# Nanobody edits against a UspA domain-containing protein

The target is a UspA domain-containing protein from Actinomycetes, possibly a single domain of it. Its site spans strands, loops and helices, and mixes arginines with hydrophobic and polar residues.

Target sequence: MNGAFESTVERFGPPRHHTGRAILAGVDGSDTAMRAAAFAFGMARREGGRLIVAFVCRPSLGPAVAATVELDTAARLYEELREQIRAAAEELEVPVSFLKTFGDPYTALRDTADRSQVDTVVVGASQQAGHRFAGSVATKLIRTGHWPVLVVP

Starting nanobody (VHH) sequence: QLQLVESGGGLVQAGGSLRLSCTASGFGYDMGWFRQGPGKEREFVASIDFIEDRTNYADSVKGRFTISRDNAKNTLYLQMNSLKSEDTAVYYCAASRGLSSRSLDRPENYDYWGKGTRVTVSS

A model of the two together, with the target as the first chain:
């Protein structure tokens, strides 16, 4: 519990610049979200921009035992994602800010996108295989209407 | 619950330099420096955002002051060069809970405040 719910940021790739294109990608470890992140890397590289990758941890929904398992799983997933994002940022020479934060994924992505004044938000499509259909987070971001939203199948 | 402790204030001659420090008991916050001169309201000096270290400065200090942070030490800095008598004030470190889209140049958008450190610039 101590410090476990603090937001963190790690920075990878070349030194950041604050001019040019800014892209936000939301990740949760699903294949769809990772394809969305890969697309966002390509956009940033191609446009000479910078990327913010946000991993949003949901709060525990159950008793303390279930919460402990969820924290262990989330920590392992974070470390796997972190290494993949670090390696991609360095190989593609894209400046990346990798954010870990807590709460509702829509709220976290909306607030991050607004405050960083991103040009585009990139998210994965539905978690269900075989459906080409925006998930609830993507739908909410689109309805907010503050930025172009790319939904990657 | 975040605690902010400023240090580095003092007396300095005009044209001189000082470096202020602010040690935070945690991280994950947007940070700023504000100041209050005699008989004046608290005014914005500089801010640095949590996600990208994007900086912003009041026009009166641009080019002379530099905000930075050292995440390993949980410390925020304000390097003040070419000091003028008008810079005399109590300087406050402030922090805002992250991921808000609120402007960082408004004191009402900051949730935590230090007690301040005095800077006096003499002619």
């Amino acid at each position: 519990m101590n410090g476990a719910f603090e937001s963190t940021v790690e920075r990878f790739g070349p030194p950041r610049h604050h001019t040019g294109r800014a892209i936000l990608a939301g990740v949760d470890g699903s294949d769809t979200a990772m394809r969305a992140a890969a697309f966002a890397f390509g956009m940033a590289r191609r446009e000479g921009g910078r990327l913010i990758v946000a991993f949003v941890c949901r709060p525990s929904l159950g008793p303390a035992v279930a919460a402990t398992v969820e924290l262990d799983t989330a920590a392992r997933l974070y470390e796997e994602l972190r290494e993949q994002i670090r390696a991609a940022a360095e190989e593609l020479e894209v400046p990346v800010s990798f954010l870990k934060t807590f709460g509702d994924p829509y709220t976290a992505l909306r607030d991050t996108a607004d405050r960083s004044q991103v040009d585009t938000v990139v998210v994965g499509a539905s978690q269900q295989a075989g459906h080409r259909f925006a998930g609830s987070v993507a739908t909410k971001l689109i309805r907010t209407g503050h930025w172009p939203v790319l939904v990657v199948p | 619950q975040l605690q902010l402790v400023e240090s580095g204030g003092g007396l300095v001659q005009a044209g001189g330099s000082l470096r202020l420090s602010c040690t935070a008991s945690g991280f994950g916050y947007d940070m700023g420096w504000f100041r209050q001169g005699p008989g004046k309201e608290r005014e914005f000096v500089a801010s640095i955002d949590f996600i990208e270290d994007r900086t912003n400065y009041a026009d009166s200090v641009k080019g002379r002051f530099t905000i930075s942070r050292d995440n390993a030490k949980n410390t925020l800095y304000l390097q003040m060069n070419s000091l003028k008598s008008e810079d005399t004030a109590v300087y406050y470190c402030a922090a805002s809970r992250g991921l808000s889209s609120r402007s960082l140049d408004r004191p009402e958008n900051y949730d935590y405040w230090g007690k301040g450190t005095r800077v006096t610039v003499s002619s």

All structures and outcomes are computed, and none is confirmed by experiment. Numbering is sequential along each chain and follows no antibody scheme. Every edit is in the binder, and each variant is built on and compared with the best design so far.

## Glu52 to His, Asp53 to Trp

Changing Glu52 to His and Asp53 to Trp gives a large predicted loss. The original carboxylates form salt bridges with target Arg50 and Arg11, respectively. The variant has no reliable placement, plausibly because rings replace acids beside a positively charged surface.

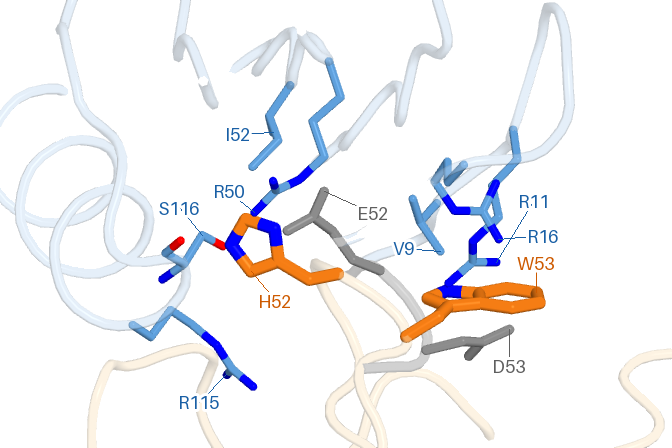
Glu52 to His and Asp53 to Trp are overlaid on the earlier pose near target Arg11 and Arg50, with old side chains gray, new ones orange and target residues blue. In every panel, a dashed line is a polar contact in that particular model; only those that persist from model to model count as bonds in the text.

## Leu99 to Tyr, Ser100 to Tyr

Leu99 to Tyr with Ser100 to Tyr is predicted to weaken binding. Binder Leu99 rests against target Thr101 and Ser100 grazes target Arg115, whereas the tyrosines only brush target Asp111. The larger rings apparently do not replace the lost packing.

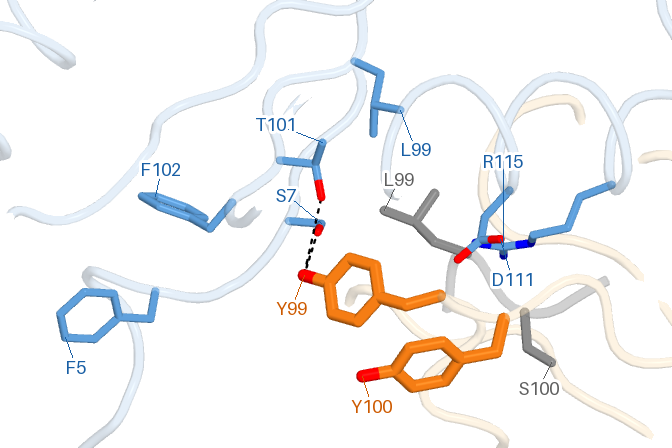
Leu99 to Tyr and Ser100 to Tyr appear with target Thr101, Asp111 and Arg115.

## Glu52 to Tyr, Ser100 to Gln

Glu52 to Tyr with Ser100 to Gln is computed to be strongly unfavorable. The binder's position becomes uncertain. Glu52 fits against target His18, Arg50 and Ile52, where a bulky, neutral ring may be a poor substitute.

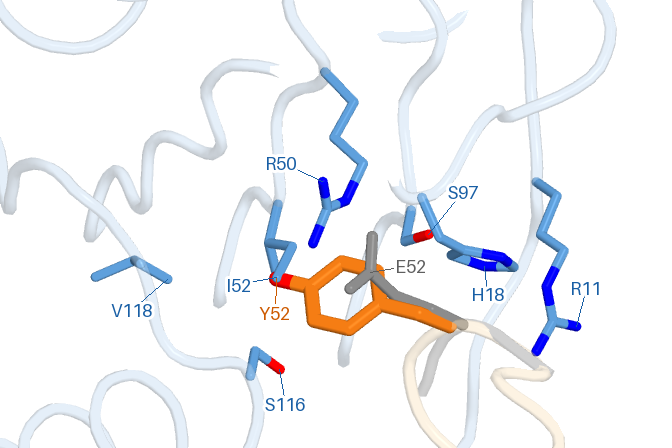
Glu52 to Tyr is overlaid on the earlier pose near target His18, Arg50 and Ile52.

## Phe27 to Asn, Phe50 to Leu

Phe27 to Asn with Phe50 to Leu is predicted to strengthen binding, and both edits carry forward. Leu50 gives up packing against target Ser7 and Thr8, but keeps its contact with target Val9 and its backbone hydrogen bond to target Arg11. Position 27 loses its backbone hydrogen bond to target Glu6, which binder Tyr29 now packs against and hydrogen-bonds. Smaller side chains may let these loops settle differently.

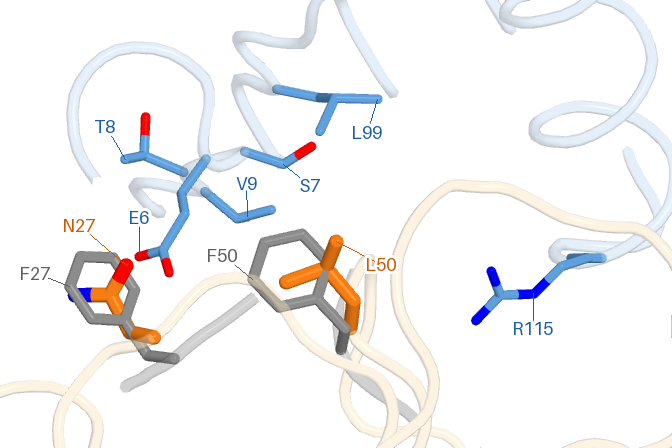
Phe50 to Leu and Phe27 to Asn appear with target Glu6 through Val9.

## Ile51 to Arg, Leu104 to Phe

For Ile51 to Arg with Leu104 to Phe, the predicted effect is strongly negative. No dependable pose emerges. Ile51 lies against target Ile52 and Thr112, while Leu104 only skims target Arg115. A positive charge probably suits this hydrophobic, arginine-flanked spot poorly, although neither edit is isolated.

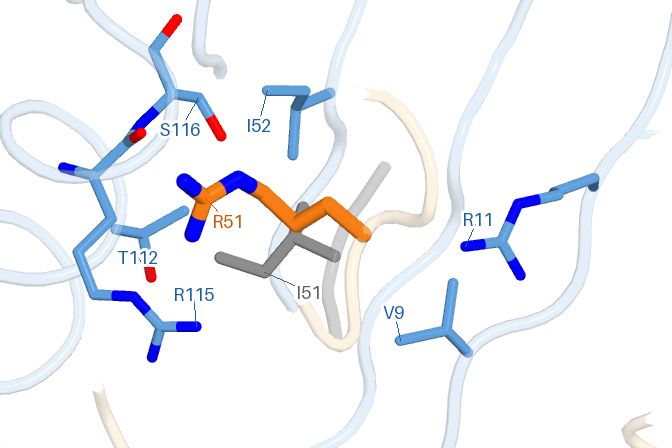
Ile51 to Arg is overlaid on the earlier pose near target Ile52, Thr112 and Arg115.

## Asp53 to Leu, Ser100 to His

Asp53 to Leu and Ser100 to His bring a predicted gain and enter the best design so far. Position 53 trades salt bridges with target Arg11 and Arg16 for packing against Arg11. Position 100 loses a backbone hydrogen bond to target Arg115. New hydrogen bonds from binder Asn27 and Gly28 to the target backbone at Val9 and Ser7 may compensate, since the local contacts do not explain the gain.

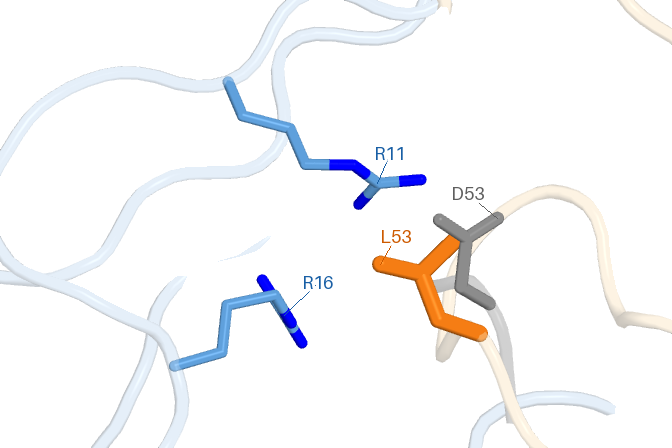
Asp53 to Leu appears with target Arg11 and Arg16.

## Leu53 to Asp, Leu99 to Pro

Leu53 to Asp with Leu99 to Pro is computed to be favorable, and both edits are kept. Asp53 restores the salt bridge to target Arg11. Pro99 stays against target Thr101 but loses leucine's contacts with target Leu99, Ala108 and Arg115. Binder Asn27 switches its hydrogen bonding from target Val9 to Glu6. Charge pairing, a stiffer loop or both could account for the result.

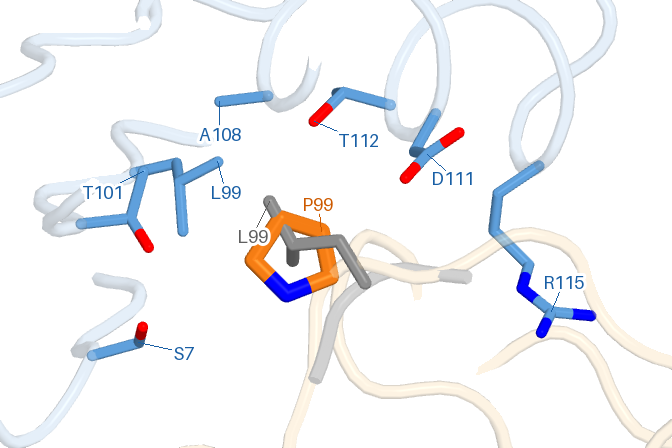
Leu99 to Pro appears with target Leu99, Thr101, Ala108 and Arg115.

## Ile51 to Tyr, Glu52 to Thr

Ile51 to Tyr with Glu52 to Thr is predicted to weaken binding greatly. The variant cannot be placed with confidence. Tyrosine may crowd the space Ile51 fills among target Ile52, Leu99 and Thr112, and threonine cannot supply the salt bridge to target Arg50.

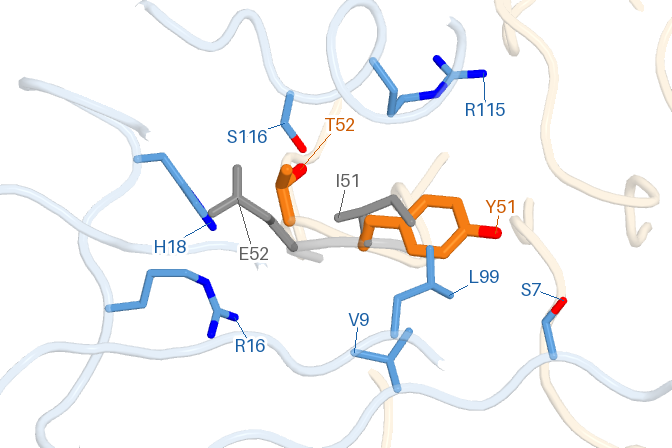
Ile51 to Tyr and Glu52 to Thr are overlaid on the earlier pose near target His18, Leu99 and Ser116.

## Gly28 to His, Leu104 to Asp

Gly28 to His and Leu104 to Asp produce a large predicted loss. The main-chain hydrogen bond between Gly28 and target Ser7 fades to a glancing contact, as does the packing of position 104 against target Arg115. Asp104 forms no salt bridge despite the nearby arginine. Glycine's backbone freedom and leucine's nonpolar surface may each matter.

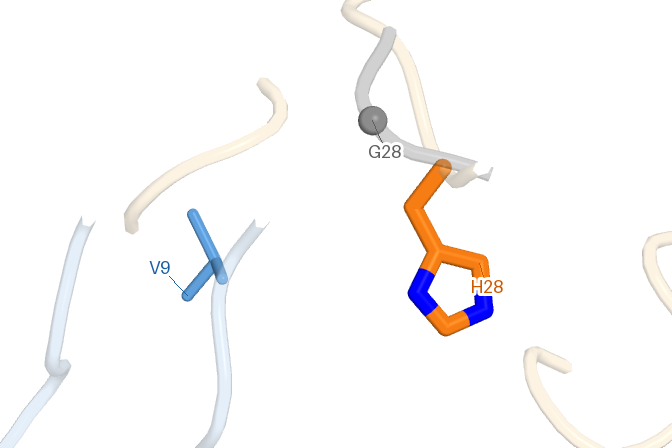
Gly28 to His appears near target Val9, with the earlier binder overlaid on the new pose.

## Leu50 to Gly, Arg97 to Lys

With Leu50 to Gly and Arg97 to Lys, the predicted effect is sharply negative. Gly50 retains the backbone hydrogen bond to target Arg11 but has no side chain to cover target Val9, a plausible cost. Lys97 also loses arginine's faint contacts with target Phe5 and Glu6.

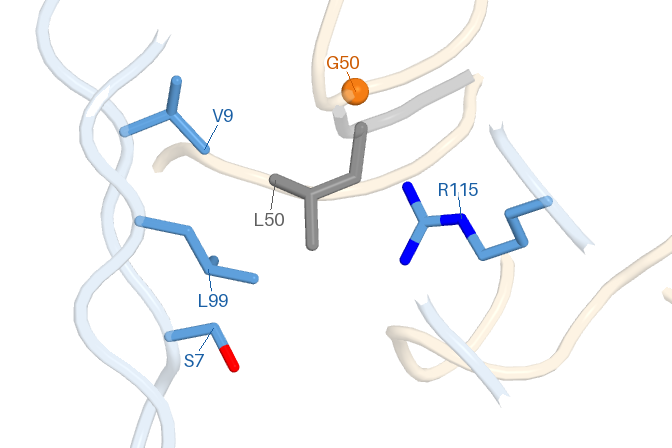
Leu50 to Gly appears with target Ser7, Val9 and Leu99.

## Asn27 to Leu, Asp53 to Thr

Changing Asn27 to Leu and Asp53 to Thr is computed to be highly unfavorable. Position 27 leaves target Glu6 for Thr8, and Thr53 hydrogen-bonds to target Arg16 in place of the Arg11 salt bridge. Binder Ile51 and Glu52 also lose packing, suggesting that the disturbance spreads along their loop.

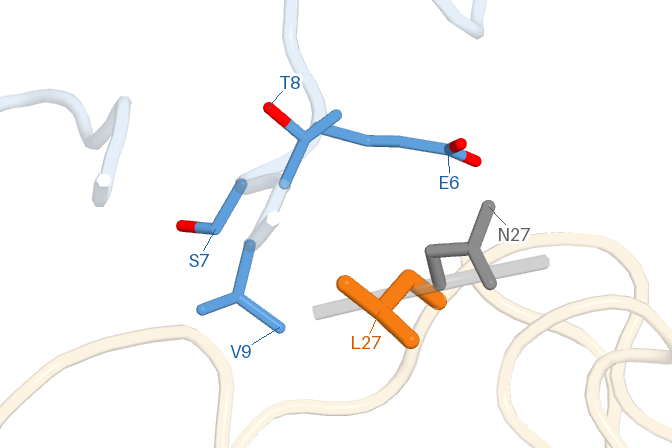
Asn27 to Leu appears with target Glu6 through Val9.

## Asn27 to His, Asp53 to Lys

Asn27 to His with Asp53 to Lys yields a predicted loss. His27 still packs against and hydrogen-bonds to target Glu6. Lys53 lies against target Arg11, so like-charge repulsion probably replaces the salt bridge.

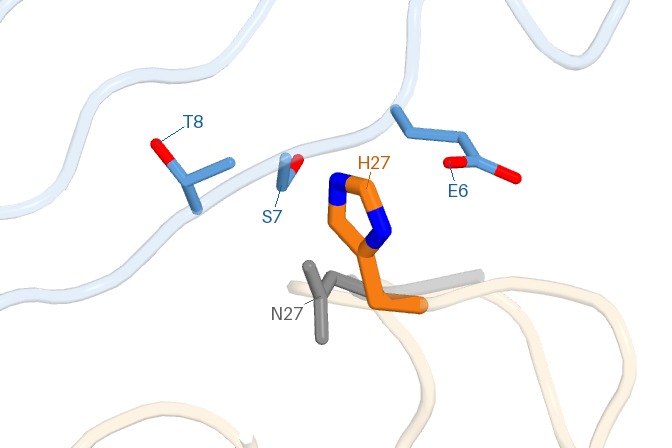
Asn27 to His appears with target Glu6, Ser7 and Thr8.

## Glu52 to Thr, Arg54 to Ser

Glu52 to Thr with Arg54 to Ser is predicted to weaken binding substantially. Glu52 pairs with target Arg50 and hydrogen-bonds to target Arg16, His18 and Ser116, whereas Thr52 merely rests against Ser116. Ser54 loses arginine's hold on target His18. Both replacements may be too short for this region.

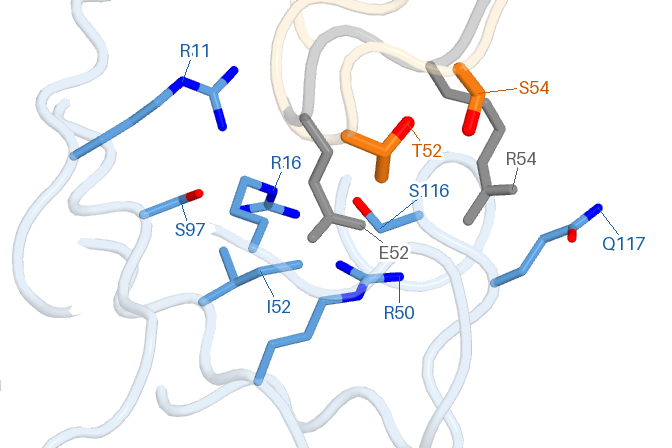
Glu52 to Thr and Arg54 to Ser appear with target Arg16, Arg50 and Ser116.

## Tyr29 to Val, Leu50 to Gln

Tyr29 to Val and Leu50 to Gln give a large predicted loss. Local contacts explain little: position 29 remains marginal, and Gln50 keeps leucine's contacts with target Val9 and Arg11. Contacts lost at binder Asn27, Ile51 and Glu52 suggest a broader shift.

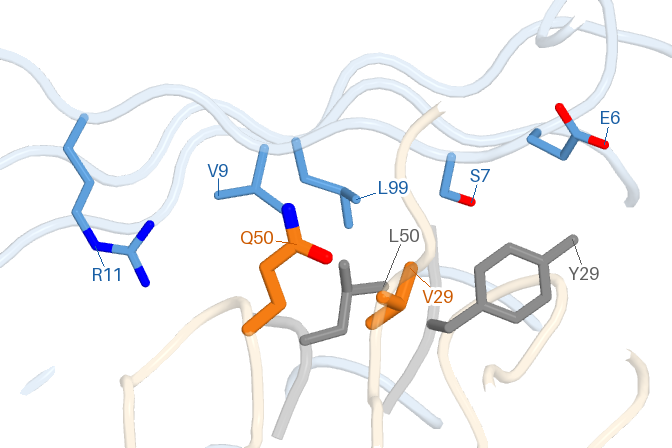
Leu50 to Gln and Tyr29 to Val appear with target Glu6, Val9 and Arg11.

## Gly26 to Met, Arg54 to Glu

For Gly26 to Met with Arg54 to Glu, the predicted effect is negative. Met26 adds packing against target Glu6, and Glu54 removes a positive charge near target Arg50 without forming a salt bridge. Glu54 hydrogen-bonds to target His18, but arginine's packing there and its bond to that residue's backbone may be worth more.

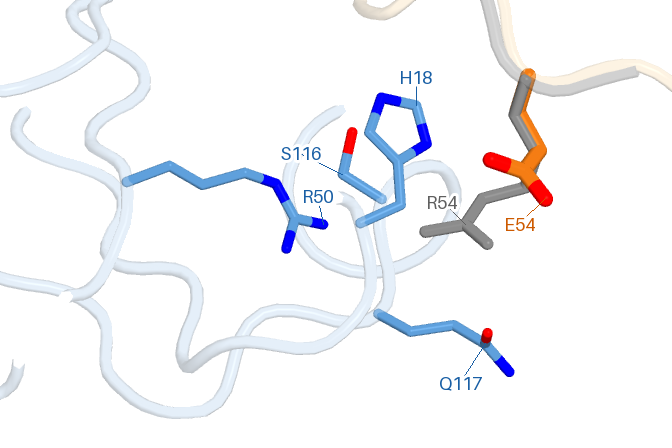
Arg54 to Glu appears with target His18 and Arg50.

## Asp53 to Gly, His100 to Tyr

Asp53 to Gly with His100 to Tyr is computed to be strongly unfavorable. Tyr100 keeps the backbone hydrogen bond to target Arg115, and adds packing as well as hydrogen bonds to target Ser7 and Thr101. However, the salt bridge to target Arg11 disappears and binder Pro99 stops packing against Thr101. These losses, perhaps with a looser loop at Gly53, seem to outweigh the additions.

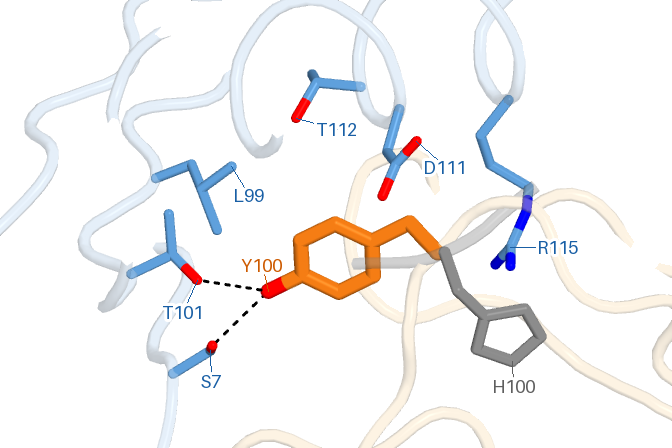
His100 to Tyr appears with target Ser7, Thr101, Asp111 and Arg115.

## Glu52 to Phe, Pro99 to Tyr

Glu52 to Phe with Pro99 to Tyr is predicted to weaken binding severely. The pose is too uncertain to assign contacts. Phenylalanine cannot form the salt bridge to target Arg50, and tyrosine may disturb proline's fit against target Thr101.

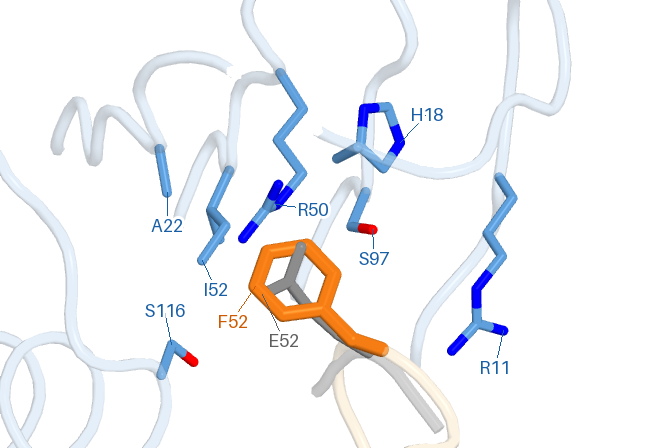
Glu52 to Phe appears with target His18, Arg50 and Ile52.

## Phe27 to Asn, Phe50 to Leu, Leu99 to Pro, Ser100 to His

The overall best design carries these four edits, with Asp53 restored. It shows a large predicted gain over the start, and its interface is modelled with confidence.

Final sequence: QLQLVESGGGLVQAGGSLRLSCTASGNGYDMGWFRQGPGKEREFVASIDLIEDRTNYADSVKGRFTISRDNAKNTLYLQMNSLKSEDTAVYYCAASRGPHSRSLDRPENYDYWGKGTRVTVSS

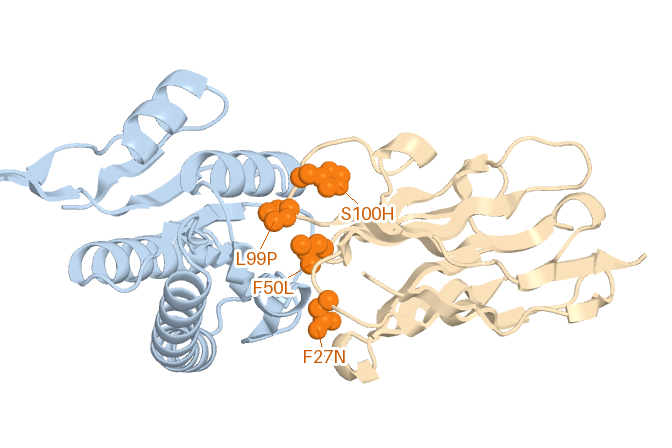
The final complex shows the target in pale blue, the binder in pale orange and side chains that differ from the start as orange spheres.

## What the predictions favor

Because edits come in pairs, preferences at single positions are inferences. The predictions center on binder residues 50 to 54. They favor leucine at 50 over target Val9, a branched hydrophobic residue at 51 among target Ile52, Leu99 and Thr112, and glutamate at 52 paired with target Arg50. Every variant replacing Glu52 shows a large predicted loss. Aspartate at 53 suits target Arg11, although leucine appears in one favorable variant, and arginine at 54 suits target His18.

On the flanks, the predictions favor binder Asn27 and Gly28 bonding through their backbones to target Glu6 and Ser7, binder Pro99 against target Thr101, and binder His100 and Leu104 beside target Arg115. They disfavor variants with glycine or glutamine at 50, large replacements at 51, rings or threonine at 52, a positive charge at 53, or tyrosine at 99 or 100.